A binder for this Arm DNA-binding domain-containing protein, from an unclassified Ruegeria, faces a mixed surface. Helices, strands and loops present acidic and basic side chains alongside nonpolar ones, and any charge that gives up its water on binding needs a partner in return. Here a nanobody is edited against that surface, and each variant is compared with the parent, the best design so far. Nothing here is measured: all structures and effects are predicted.

Target sequence: MPALNKLSSLQVKNASPGKYSDGGGLWLHKKDGDDGKWFLRVHVHGRRREMGLGALSAVSLKEAREEAEKWRPIARKGKDPIKEQERIRREAA

Starting nanobody: EVQLVESGGGLVQPGGSLRLSCVGSGRAFGKGILGWYRQAPGQEPEFLARILLLDSTFYADSVKGRFTISRDLAKSTVYLQMDYLKPEDTAVYYCNAGDVNSDEQAWGQGTQVTVSS

Numbering is sequential along each chain, following no antibody scheme, and all edits are in the binder.

## Variant 1: N101V+Q105R

In CDR3, N101 grazes target G52 and R89, and Q105 hydrogen-bonds to target S57. Predicted engagement of the target by N101V+Q105R is essentially unchanged, so the parent stays.

V101 packs against target R89 and makes a backbone hydrogen bond to K37. R105 bonds to the backbone of target S57 and rests on A58. These new contacts bring no evident net gain.

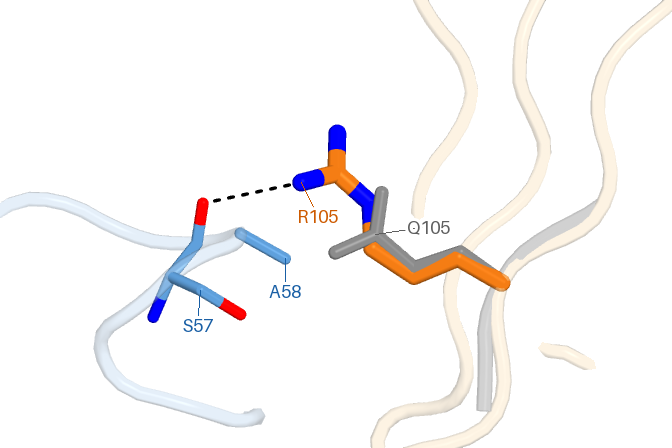
Q105R beside target S57 and A58, with the old side chain gray, the new one orange and target residues blue. The close-ups each come from a single predicted structure, whose polar contacts are dashed; the description keeps to bonds found in a majority of the models.

## Variant 2: S56R+F58D

In CDR2, S56 hydrogen-bonds to target K70, while F58 lies against target E63 and E66. With S56R+F58D, binding is expected to decrease sharply, and the parent is kept.

The variant has no reliable placement on the target. Charge repulsion is a plausible cause, since arginine would face a lysine and aspartate would face glutamates, but either edit could be responsible.

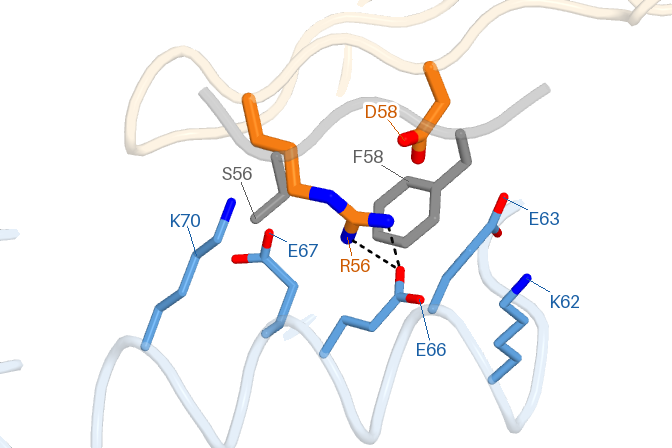
S56R+F58D with target K62, E63, E66, E67 and K70.

## Variant 3: L52A+L54F

Also in CDR2, L52 touches target E67. L54 nestles against target K70 and W71 and makes a backbone hydrogen bond to K70. The binder with L52A+L54F should, as modelled, bind far less avidly than the parent, which remains.

Its position becomes uncertain. Alanine may leave a gap, or the rigid phenyl ring may fit poorly where leucine sat.

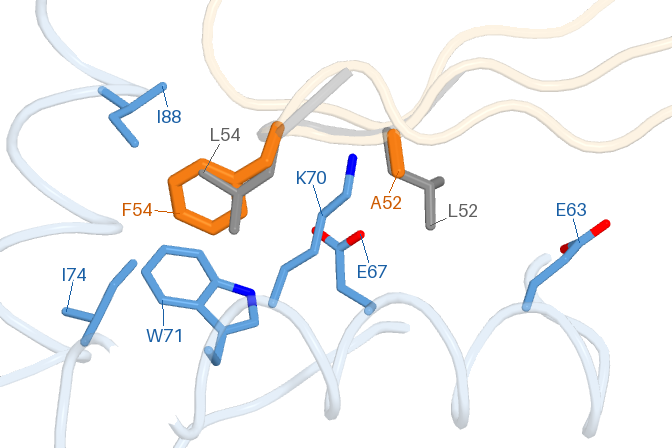
L52A+L54F laid onto the parent's pose, near target E63, E67, K70, W71, I74 and I88.

## Variant 4: D55G+D103P

D55 in CDR2 only brushes target K70, as D103 in CDR3 does target A55. D55G+D103P is expected to leave affinity about intact and is not adopted.

Both replacements remain marginal contacts. The aspartates probably contribute little, although opposing effects could cancel.

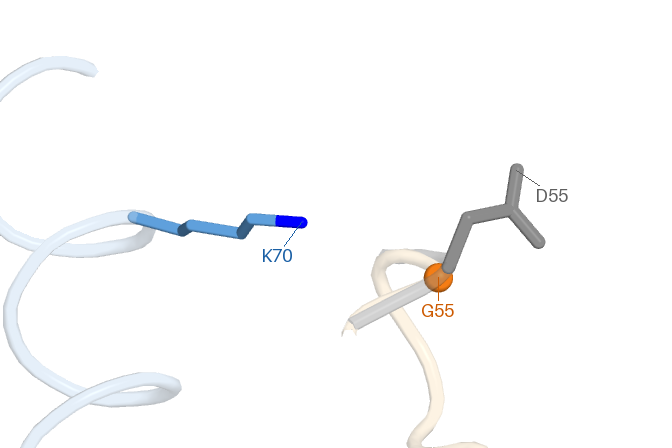
D55G next to target K70.

## Variant 5: G26K+R50L

G26 in CDR1 lies at the fringe, near target A93. R50 in CDR2 forms a salt bridge with target E63, bonds to the backbone of A58 and packs against both. With G26K+R50L, predicted affinity falls steeply, and the parent stands.

No dependable binding arrangement emerges. Leucine can supply neither the charge nor the side-chain hydrogen bond of arginine, a likely explanation, though G26K may contribute.

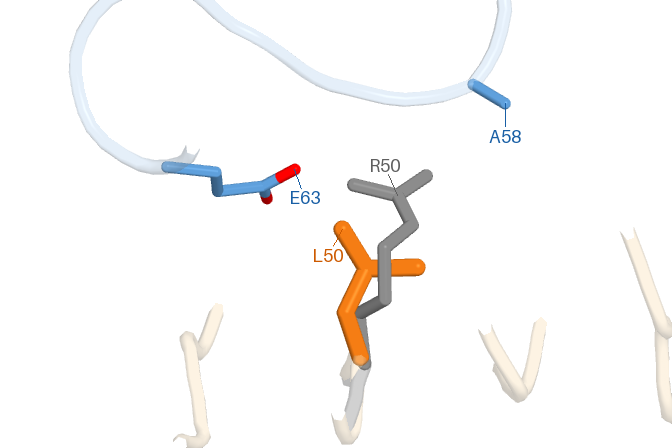
R50L laid onto the parent's pose, beside target A58 and E63.

## Variant 6: Q105R

This edit alone replaces the CDR3 glutamine that hydrogen-bonds to target S57. Q105R makes for a binder of much the same predicted strength, so glutamine stays.

Arginine rests on target A58, this time without a bond to S57. That bond therefore seems dispensable or readily compensated.

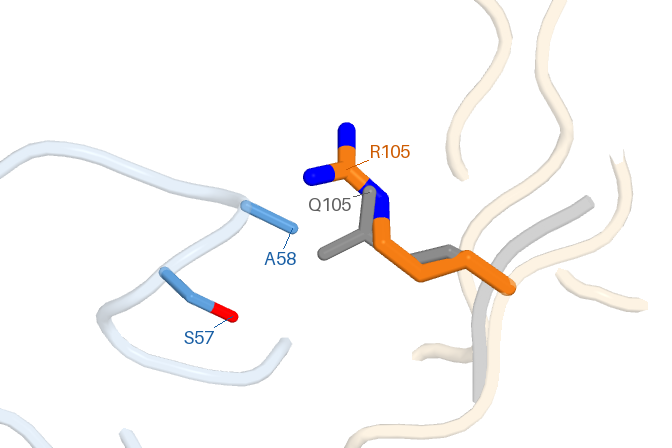
Q105R with target S57 and A58.

## Variant 7: F29L+K31H

In CDR1, F29 packs against target A92, and K31 skims target R89. Predicted engagement intensifies with F29L+K31H, which becomes the parent.

Both new side chains touch the target only lightly, but binder R27 now meets target A93, and binder L54 meets target E67. The loop may settle better, or removing a positive charge near R89 may help. Neither edit can be credited alone.

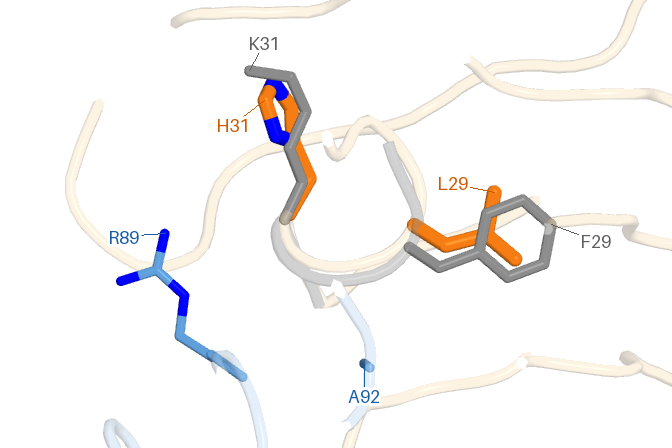
F29L+K31H near target R89 and A92.

## Variant 8: F58I

The CDR2 ring at position 58 covers target E63 and E66. Once F58I is made, binding is expected to decrease greatly, and the parent is retained.

The complex can no longer be modelled with confidence. Isoleucine is also nonpolar, so hydrophobicity alone appears insufficient. A broad, flat ring may suit the glutamates' carbon chains better, a reading also consistent with variant 2.

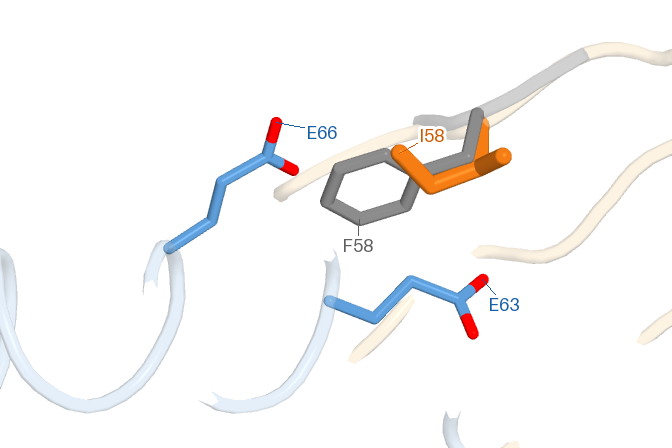
F58I against target E63 and E66.

## Variant 9: L54F+D99G

L54 in CDR2 now contacts target E67, K70 and W71, and D99 in CDR3 forms a salt bridge with target R89. The binder with L54F+D99G is predicted to bind much less avidly and is set aside.

Its docking is unresolved. Glycine forfeits the salt bridge and may loosen the loop. L54F also appears in variant 3, which casts suspicion on it without isolating it.

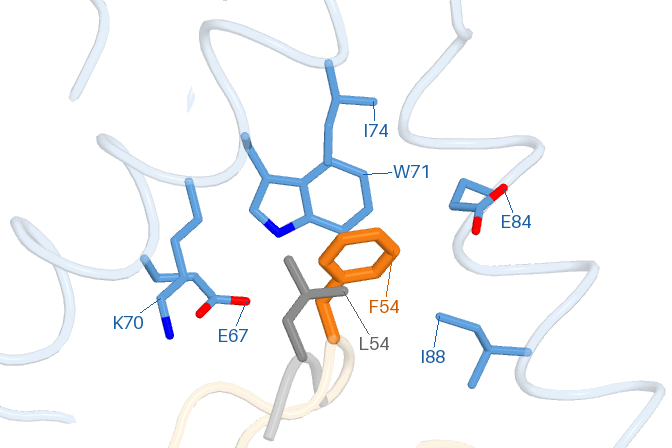
L54F among target E67, K70, W71, I74, E84 and I88.

## Variant 10: L52M+D99E

In this parent, L52 in CDR2 rests on target E63 and E67, while D99 in CDR3 pairs with target R89. L52M+D99E is expected to leave affinity roughly intact, and the parent continues.

E99 keeps the salt bridge, and M52 packs against target V59 and E67. Binder I33, L54 and V100 lose contact with target A58, E67 and L53, respectively. Preserving charge and nonpolar bulk probably makes the pair tolerable.

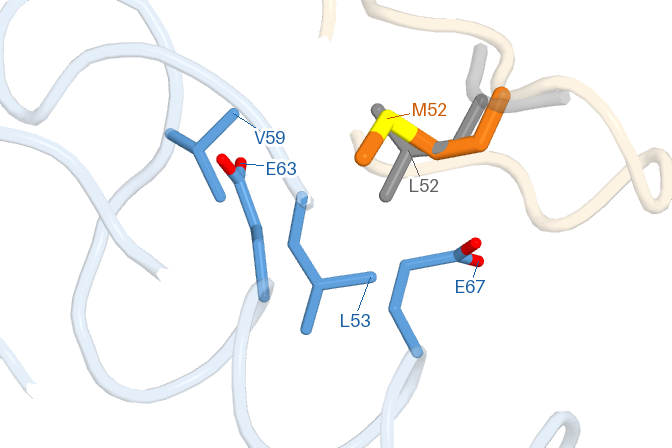
L52M with target L53, V59, E63 and E67.

## Variant 11: N101V+D103S

In CDR3, N101 makes glancing contact with target G52, Q85, E86 and R89, and D103 with target A55. Through N101V+D103S, predicted affinity rises, and this variant becomes the parent.

V101 packs along target R89, and S103 settles against target A55. Small, uncharged side chains may be cheaper to bury here. Yet N101V brings no gain in variant 1, nor does removing the aspartate in variant 4, so the benefit may depend on serine, the pairing or the newer parent.

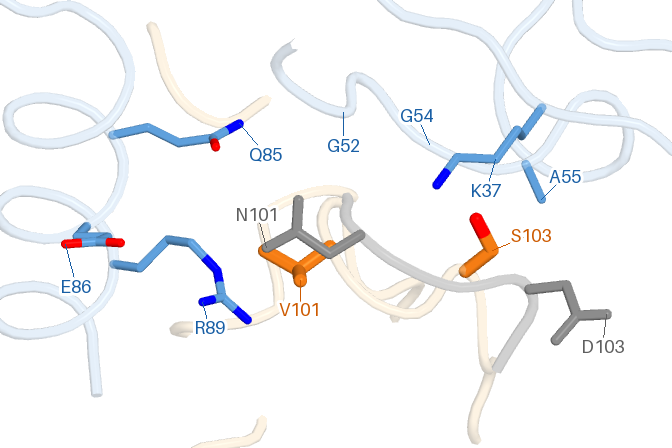
N101V+D103S amid target K37, G52, G54, A55, Q85, E86 and R89.

## Variant 12: I33V

I33 in CDR1 sits against target A58 and V59. I33V makes for an essentially unchanged binder in the prediction, and isoleucine is kept.

Valine preserves that packing, suggesting that the extra carbon matters little. The backbone hydrogen bond between binder V100 and target G54 disappears without an evident net cost.

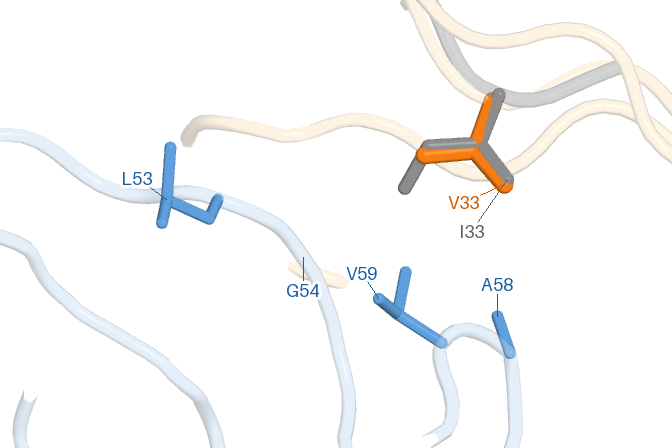
I33V near target L53, G54, A58 and V59.

## Variant 13: R27F+G30V

In CDR1, R27 leans on target A93, and the backbone of G30 hydrogen-bonds to target R89. Predicted engagement wanes markedly with R27F+G30V, leaving the parent in place.

Neither new residue keeps a steady contact, and binder V101 loses its packing on target R89. Glycine may permit a close approach or backbone shape that valine cannot, though R27F could share the blame.

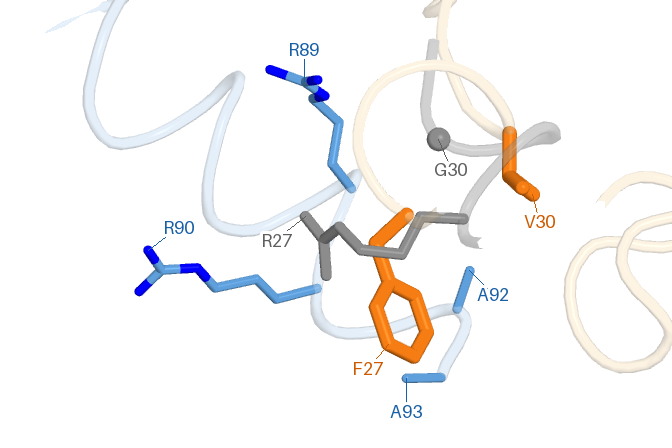
R27F+G30V with target R89, R90, A92 and A93.

## Variant 14: I33W+R50F

I33 in CDR1 contacts target A58 and V59, next to where R50 in CDR2 binds target A58 and E63. With I33W+R50F, binding is expected to decrease severely, so the parent stays.

No trustworthy complex results. The rings may crowd this patch, and, as in variant 5, the salt bridge to E63 is no longer possible.

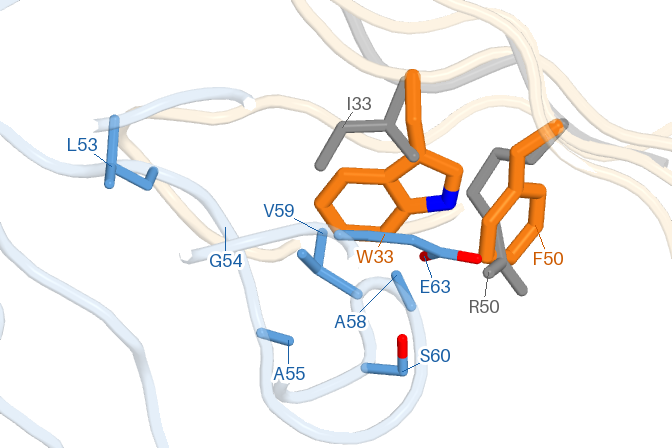
I33W+R50F laid onto the parent's pose, by target L53, G54, A55, A58, V59, S60 and E63.

## Variant 15: R27H+L53Y

R27 in CDR1 touches target A93, and binder L53 in CDR2 packs against target Q85, I88 and R89. The binder with R27H+L53Y is predicted to bind far less avidly and is not carried forward.

H27 still touches A93. Y53 contacts target W71, Q85 and I88 and hydrogen-bonds to R89, while binder L54 and V100 gain target I74 and G54, respectively. However, binder G30 and V101 lose their hold on target R89, and binder L54 leaves target E67. Tyrosine may win its contacts by disturbing its neighbors, although R27H is not excluded as a cause.

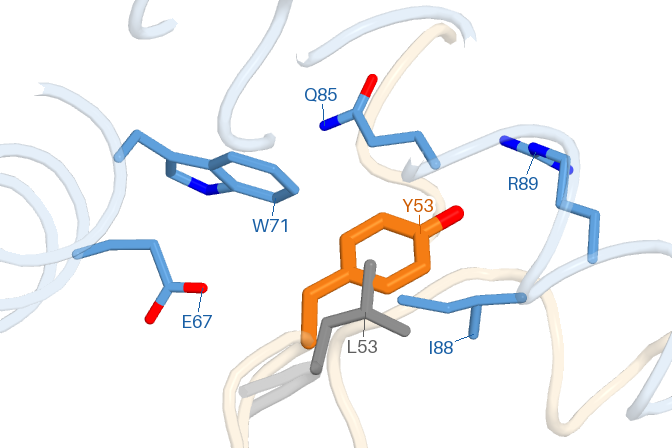
L53Y among target E67, W71, Q85, I88 and R89.

## Variant 16: G30F+L54I

G30 in CDR1 bonds through its backbone to target R89. L54 in CDR2 packs against target E67, K70 and W71, with backbone bonds to E67 and K70. G30F+L54I is expected to lower affinity greatly, and the parent is retained.

The binder's orientation is left in doubt. A ring may not fit in place of glycine, and isoleucine, branching closer to the backbone than leucine, may disturb the CDR2 bonds.

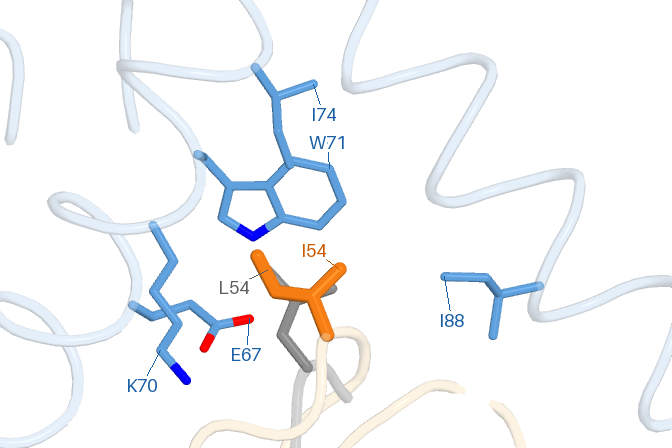
L54I beside target E67, K70, W71, I74 and I88.

## Variant 17: H31Y

H31 in CDR1 makes only faint contact with target R89. With H31Y, predicted affinity rises, and the variant becomes the parent.

Tyrosine touches R89 just as faintly. The gain belongs to this single edit, but the contacts do not explain it.

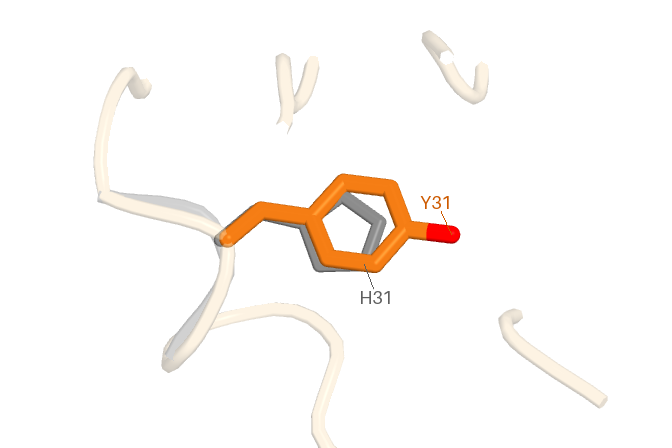
H31Y, with no target residue close enough to be drawn.

## What the target favors

The best design is variant 17, which differs from the start by F29L+K31Y+N101V+D103S. It is predicted to bind far better than the starting nanobody, with moderate confidence in the modelled interface.

Final sequence: EVQLVESGGGLVQPGGSLRLSCVGSGRALGYGILGWYRQAPGQEPEFLARILLLDSTFYADSVKGRFTISRDLAKSTVYLQMDYLKPEDTAVYYCNAGDVVSSEQAWGQGTQVTVSS

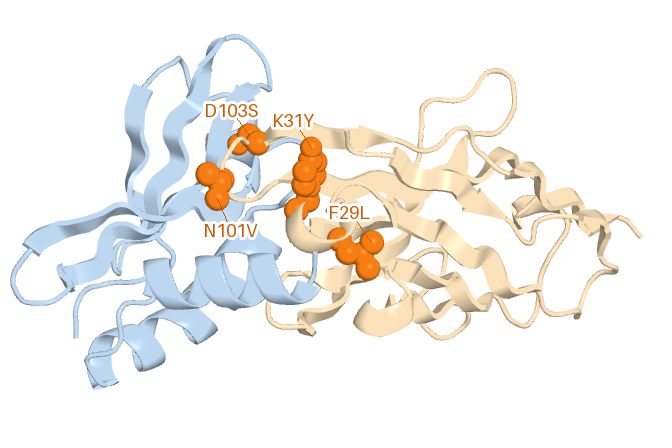
The final complex, with the target pale blue, the binder pale orange and side chains that differ from the start as orange spheres.

The predictions favor preserving the CDR2 core: a positive R50 for target E63 and the A58 backbone, leucine or methionine at 52 against target E67, and a small polar S56 for target K70. They favor binder L53 against target Q85, I88 and R89, binder L54 against target E67, K70 and W71, and the F58 ring over target E63 and E66. Of these preferences, only F58 is tested by a single edit.

Around target R89, the favored binder residues are glycine at 30, an acid at 99 and valine at 101. Isoleucine or valine at 33 suits target A58 and V59, while the V100 backbone pairs with target G54. Predicted gains come from positions at the edge of the interface, with L29, Y31, V101 and S103. The predictions argue against bulk at 30 or 33, rings at 53 or 54, nonpolar replacements for R50, and charges placed opposite like charges, though each warning rests on paired edits.